User: How does a binder grip a largely helical surface where acidic and basic side chains sit among a few hydrophobic ones? That is the problem posed by a site on sulfopyruvate decarboxylase subunit alpha, from Euryarchaeota.

The target is: MKVDSSEAVYAGMKDAGIDFAVSVPCVNLRTVLEMVDADPAIMHVPVTREEEGFGVAAGAHMAGKTTAILMQNSGLGNSVNVLASLYSLYHIPITMIVSHRGTEGEFMEAQVPMGRATGDILRILEIPFRTPRSPAEARESIGELTDISLRTSKAVAVLLDVSYW

The starting nanobody is: EVQLLESGGGEVQPGGSLRLSCAASGFTFRSSLMSWYRQAPGKQREWVSIIATDGYSLYAESVKGRFTISRDNAKNTLYLQMSSLRAEDTAVYYCARYKRKYGSSDPLGYEYWGQGTLVTVKP

This is the structural model for those sequences.
């Protein structure tokens, strides 16, 4: 019996003490976002664009929240500037929970170029990241990455590829 | 009992090198997030470097390129290789272990600290 992939992500968010989440909905994150919406301890702000979400989360951080953003990897491309010019420059922590499309097993060819670029964008921006291969690893990775984020004041990412779900 | 024992500090000329060690006991070292901090006289303790359980490492901007953190899980030992040392690196260096406490109203958890080892870079 397999532990539910979405439950593990939500449990990792709870373990990490995340109490503020911004999101741009996508298929793989649907169940996670339902769990987040049902949790009164997490303030959830859905946004239309990922760059906007990073701005909202920065304000929440300044108000004392432990923040996450939930998005598809295409949103990383939309957010390179805000990650460099706001987060990196001013040392703002955030945990990015990323549905990583365009990896092995991807049916949509349009997703492949960004899928290949995702890791390189994170490396160029010096954003620590993990690609957990199981629900247990995802839960642990979210906790460890959030701890790193809070202690170093860096943005961090967990990449949940096509095979994770 | 968690114990963290730092060693390897001393006096060094500018541009010199030192290797710090931290012997750890009383917990499962290989599953712990480990870090180095330092505190110069009259200043707040500042983060220097952190190493994750899989060896992934991060550094404060002020030491990047000059310091290397590593761990030996077989020996339960954390290391900090320091090179190109500068006067501003003079501080007491602390080994630290972090453990998150589930179910606590304080989400930051607890840190355990060693006694520290003094590094002096002569002017």
């Amino acid at each position: 019996m397999k532990v539910d992939s979405s439950e593990a992500v939500y449990a990792g968010m709870k373990d990490a003490g995340i109490d503020f989440a911004v999101s741009v909905p996508c298929v793989n994150l649907r169940t996670v976002l339902e769990m987040v919406d049902a949790d009164p301890a997490i303030m959830h702000v859905p946004v239309t664009r990922e760059e906007e979400g990073f701005g909202v989360a920065a304000g929440a951080h300044m108000a004392g929240k432990t923040t996450a953003i939930l998005m598809q990897n295409s949103g990383l491309g939309n957010s390179v500037n805000v990650l460099a010019s706001l987060y990196s420059l001013y040392h703002i922590p955030i945990t990015m929970i990323v549905s990583h499309r365009g990896t092995e097993g991807e049916f949509m060819e349009a997703q492949v170029p960004m899928g290949r670029a995702t890791g390189d964008i994170l490396r160029i921006l010096e954003i620590p990241f993990r690609t957990p291969r199981s629900p247990a690893e995802a839960r642990e990775s979210i906790g460890e990455l959030t701890d790193i984020s809070l202690r170093t004041s860096k943005a961090v990412a967990v990449l949940l590829d096509v095979s994770y779900w | 009992e968690v114990q963290l024992l730092e060693s390897g500090g001393g006096e060094v000329q500018p541009g010199g090198s030192l290797r710090l060690s931290c012997a750890a006991s009383g917990f499962t070292f290989r599953s712990s997030l480990m870090s180095w901090y330092r505190q110069a006289p009259g200043k707040q303790r500042e983060w220097v470097s952190i190493i994750a359980t899989d060896g992934y490492s991060l550094y404060a901007e002020s030491v990047k390129g000059r310091f290397t953190i590593s761990r030996d899980n077989a020996k339960n030992t954390l290391y900090l290789q320091m090179s190109s040392l500068r006067a501003e690196d003079t501080a007491v260096y602390y080994c630290a272990r972090y453990k998150r406490k589930y179910g606590s109203s304080d989400p930051l958890g607890y840190e355990y600290w060693g006694q520290g080892t003094l590094v002096t870079v002569k002017p």

Model: Charged groups give up water when buried, so they generally need partners in return. The starting nanobody has no reliably predicted placement on this target. Every structure and outcome here comes from computation, with no lab measurement. Numbering is sequential along each chain and follows no antibody scheme. Each trial is compared with the incumbent, the best design so far.

User: Is the interaction with the target likely to be reinforced by E111H, in CDR3?

Model: No, it is predicted to be undermined. A negative charge gives way to a mostly neutral ring, but neither version docks convincingly, so no contact can be blamed. The start remains the incumbent.

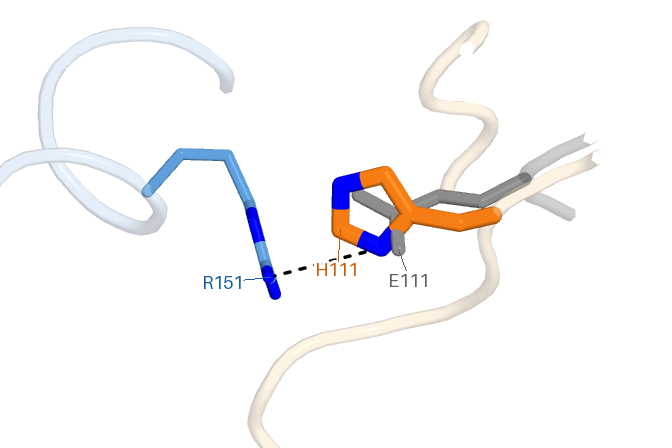
E111H near target R151, with the old side chain gray, the new one orange and target residues blue. In every panel, a dashed line is a polar contact in that particular model; the discussion ignores those that don't recur across predictions.

User: Would the L33I variant, in CDR1, bind less well than the incumbent?

Model: Yes, less well by prediction, so leucine stays. Isoleucine is similarly hydrophobic but branches closer to the backbone. With both placements uncertain, the cause is unclear.

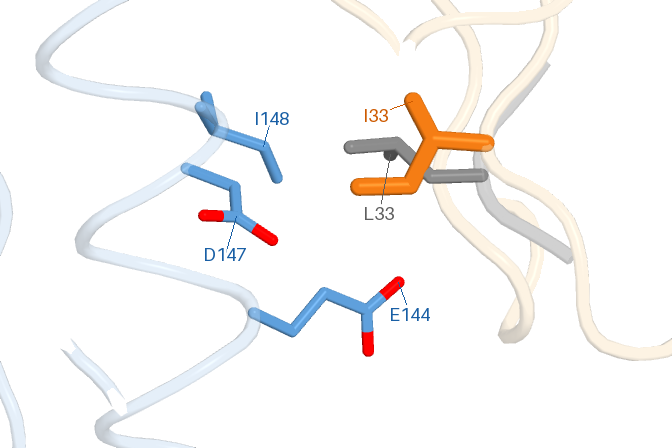
L33I with target E144, D147 and I148.

User: I'm worried R100A, in CDR3, might wreck binding. Should I be?

Model: Yes, binding is predicted to worsen. Alanine removes both reach and positive charge, though neither model is dependable enough to identify a lost partner. R100 is kept.

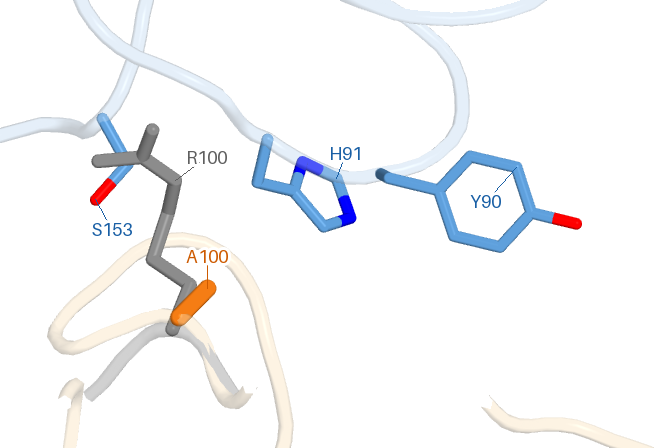
R100A, with the old binder laid onto the new pose, beside target Y90, H91 and S153.

User: Is Y98N+L108Y, in CDR3, likely to reinforce the interaction?

Model: No, the pair is expected to undermine it and is dropped. One position loses an aromatic ring and the other gains one. The docking stays unresolved, and their effects cannot be separated.

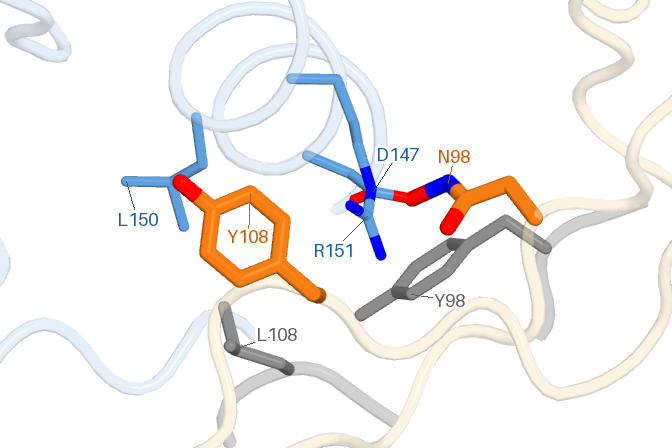
Y98N+L108Y with target D147, L150 and R151.

User: Would D54P+Y56H, in CDR2, bind less well than the incumbent?

Model: Yes, it is modelled to bind less well. Proline removes a charge and restricts the backbone, while histidine offers a smaller ring. There are no trustworthy contacts to say which matters, and neither is retained.

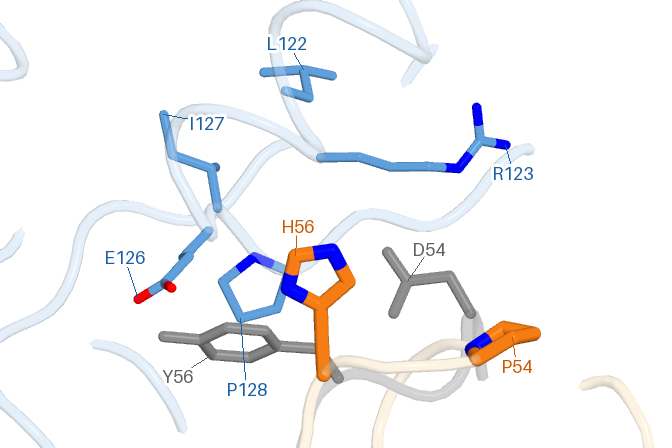
D54P+Y56H, with the old binder superimposed on the new pose, near target L122, R123, E126, I127 and P128.

User: Should I worry about L33N+L58F, spanning CDR1 and CDR2?

Model: Yes, predicted binding worsens. One leucine turns polar and the other becomes a bulkier aromatic, again without a settled placement to explain the result. The start still stands.

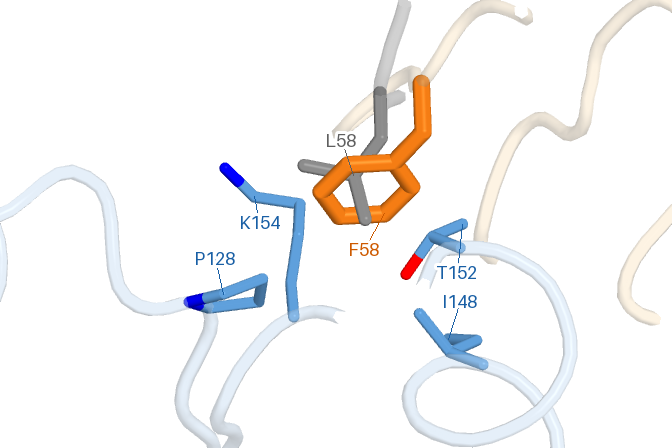
L58F with target P128, I148, T152 and K154.

User: Is the interaction likely to be reinforced by E111Y?

Model: No, the prediction has it undermined, so glutamate stays. Tyrosine can hydrogen bond but lacks the charge, and where the nanobody sits remains uncertain.

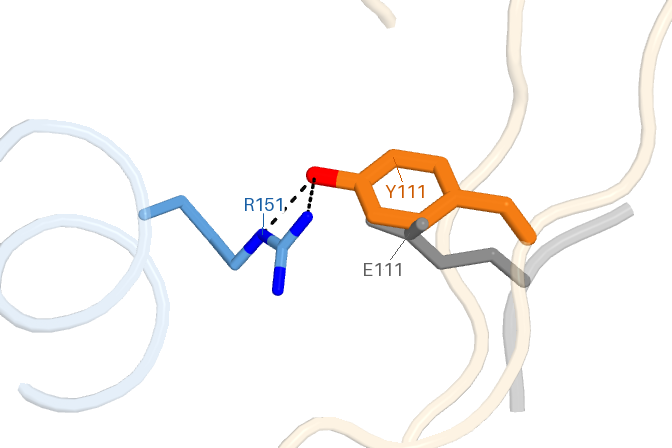
E111Y beside target R151.

User: Would E111F bind less well than the incumbent?

Model: Yes, computed binding is weaker, and it is discarded. Histidine, tyrosine and phenylalanine all trade the carboxylate for a ring, so this position may prefer negative charge or dislike bulk. No reliable structure backs that inference in these trials.

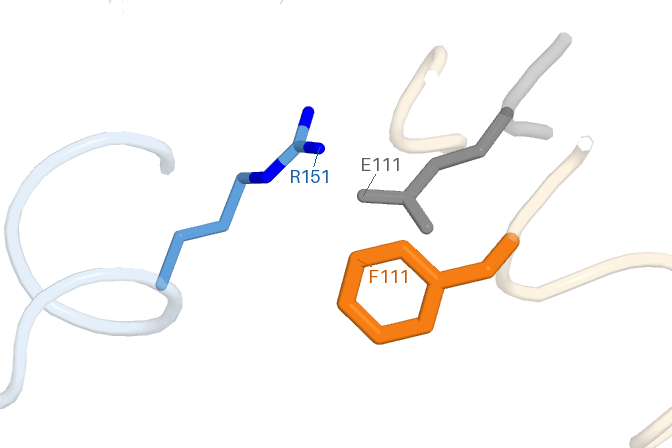
E111F beside target R151.

User: I'm worried P107V+G109R, in CDR3, might wreck binding. Should I be?

Model: No, it is predicted to enhance binding greatly, and it becomes the incumbent. The nanobody now takes a defined position. Its V107 rests against target G17. Its R109 forms a salt bridge with target D147, hydrogen bonds to the backbone of target A16 and lies against target L150. Arginine plausibly suits this mixed patch because it carries a charged, hydrogen-donating tip on a hydrocarbon stem. The replacements arrive together, however, so the credit belongs to the pair.

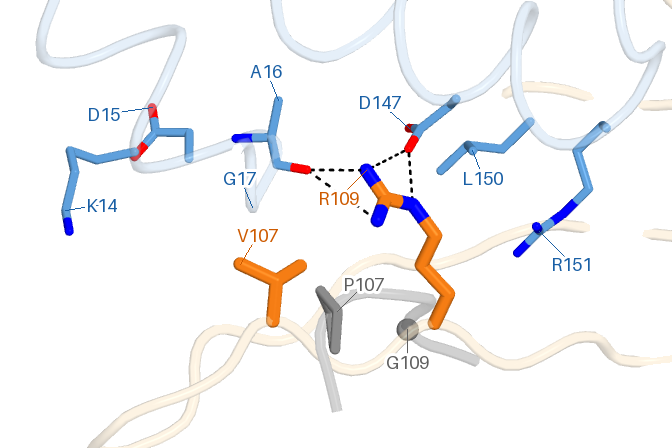
P107V+G109R with target K14, D15, A16, G17, D147, L150 and R151.

User: Is R109K likely to reinforce the interaction?

Model: No, it is predicted to undermine it severely. Lysine keeps none of arginine's contacts with target A16, D147 and L150, and finds no lasting partner. Binder V107 shifts from target G17 to L150, and binder R100 gains a hydrogen bond to the backbone of target G143. Positive charge alone seems insufficient here, and arginine's broad, flat tip may be what bridges these groups. R109 stays.

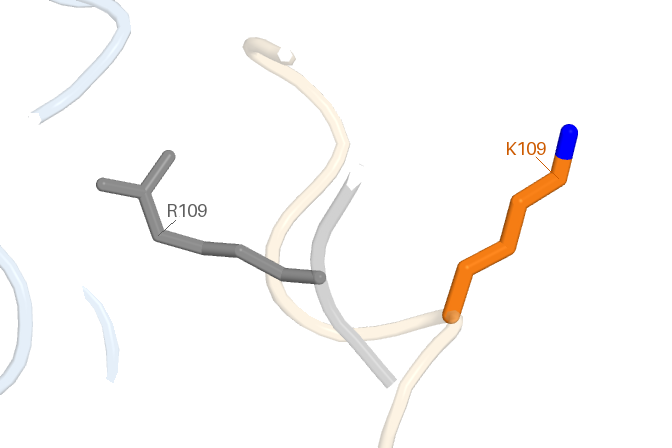
R109K, with the old binder laid onto the new pose and no target residue close enough to draw.

User: Would I50V, in CDR2, bind less well than the incumbent?

Model: Yes, less well in the prediction. Isoleucine packs against target R151 and T152, whereas valine only grazes T152. Being a carbon shorter probably leaves a gap, so I50 is retained.

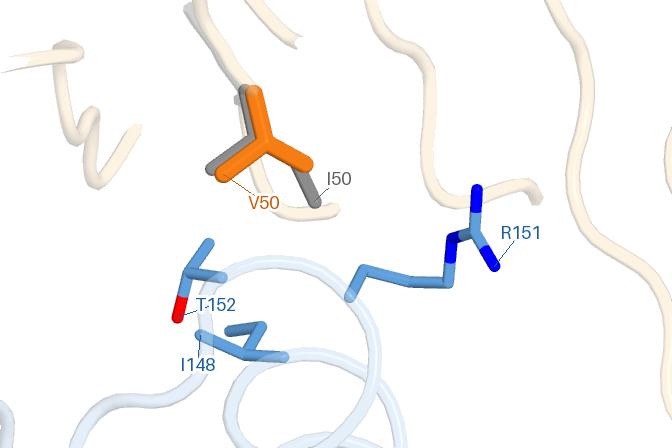
I50V with target I148, R151 and T152.

User: Should I worry that Y102R, in CDR3, might wreck binding?

Model: No, it is expected to enhance binding, and it joins the incumbent. Tyrosine has no consistent contact, but arginine forms a salt bridge with target D15 and leans on target K14. Binder V107 also gains packing against target A16. The new positive charge sits close to those of target K14 and R139, so the gains apparently outweigh some repulsion.

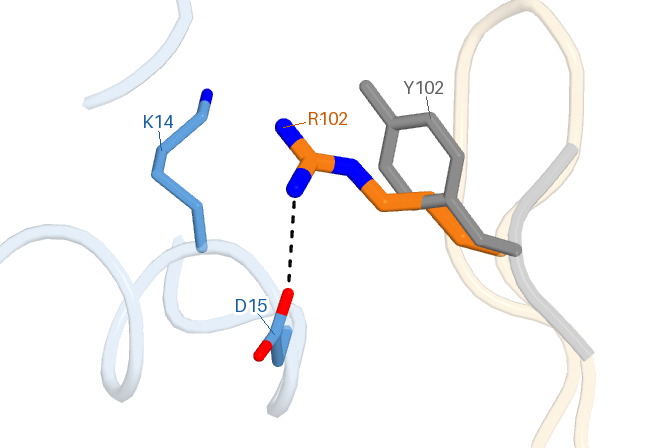
Y102R with target K14 and D15.

User: Is the interaction likely to be reinforced by L108I, in CDR3?

Model: No, predicted binding is left about as is. Neither side chain holds a contact with the target, which may explain the tolerance. Elsewhere, binder Y37 gains a hydrogen bond to target R151 and binder L58 meets target K154, without evident benefit. The incumbent is unchanged.

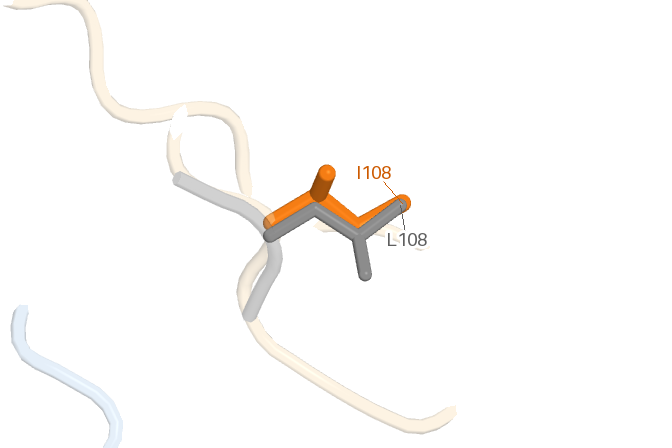
L108I, with no target residue near enough to draw.

User: Would G103D, in the same loop, bind less well than the incumbent?

Model: No, it is modelled to bind about as well. Neither glycine nor aspartate engages the target steadily. Binder R102 gains packing on target D15, and binder D54 is no longer near the like charge of target E144, yet no advantage emerges. Glycine stays.

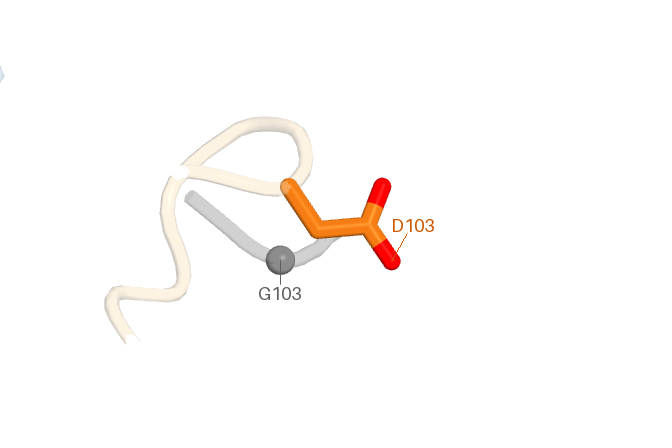
G103D, with no target residue within drawing range.

User: I'm worried about Y98L+L108I. Should I be?

Model: No, it seems to leave predicted binding alone. Tyrosine packs against target R151, and leucine against both R151 and D147, while position 108 still lacks a partner. Binder L33 gains contact with target E144, binder I50 loses target T152, and binder D54 no longer neighbors target E144. A nonpolar surface at 98 may suffice, but neither replacement is carried forward.

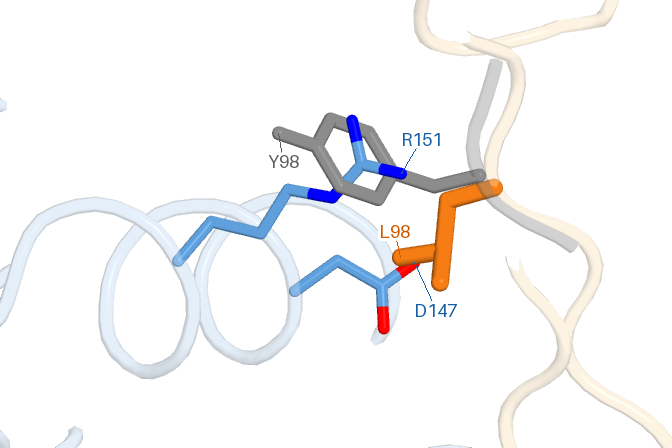
Y98L with target D147 and R151.

User: Is L58D, in CDR2, likely to reinforce the interaction?

Model: Yes, it is predicted to reinforce it, giving a new incumbent. Leucine touches target P128, whereas aspartate sits against target T152 and K154 and forms a salt bridge with that lysine. Binder Y56 gains packing on target I148, while binder I50 loses T152. Like-charge approaches of binder D54 to target E144 and binder E61 to target E126 disappear, although binder K64 now nears target K154. Better overall charge matching is a plausible reason for the gain.

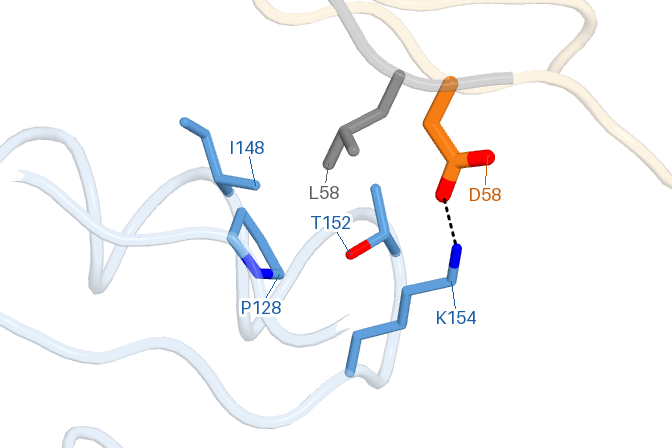
L58D with target P128, I148, T152 and K154.

User: Which design comes out best overall?

Model: The one carrying L58D+Y102R+P107V+G109R, which has a confidently modelled interface and is predicted to bind far better than the start.

Its sequence is: EVQLLESGGGEVQPGGSLRLSCAASGFTFRSSLMSWYRQAPGKQREWVSIIATDGYSDYAESVKGRFTISRDNAKNTLYLQMSSLRAEDTAVYYCARYKRKRGSSDVLRYEYWGQGTLVTVKP

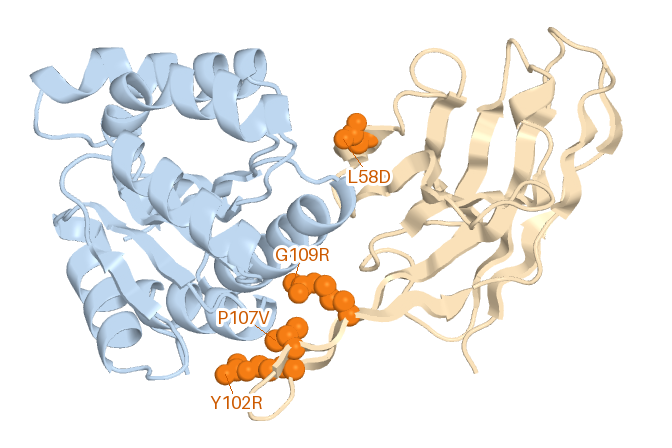
The whole final complex, with the target pale blue, the binder pale orange and side chains that differ from the start as orange spheres.

User: What does this target want from a binder?

Model: The predictions favor CDR3 arginines reaching the target's aspartates and backbone. Binder R109 and R100 pair with target D147, and binder R102 with target D15, while the small hydrophobic V107 covers target A16 and G17. Valine's own contribution is never isolated.

They also favor acidic side chains opposite the target's basic ones: binder D58 with target K154 and, in the final model, binder E111 with target R151 and binder D54 with target R130. The pairings of R100 and E111 fit the early losses at those positions without proving their cause.

Hydrophobic and aromatic side chains surround these charges. Binder W47, I50 and Y98 pack around target R151, which also hydrogen bonds to binder Y37 and Y98. Binder L33 and Y56 cover target I148, and binder T53 adds hydrogen bonding to target E144.

The predictions argue most strongly against lysine at binder position 109, and also against valine at 50. Less securely, given the uncertain docking, they disfavor rings at 111, alanine at 100 and isoleucine at 33. Positions 103 and 108 make no steady contact and show no predicted gain from the replacements tried.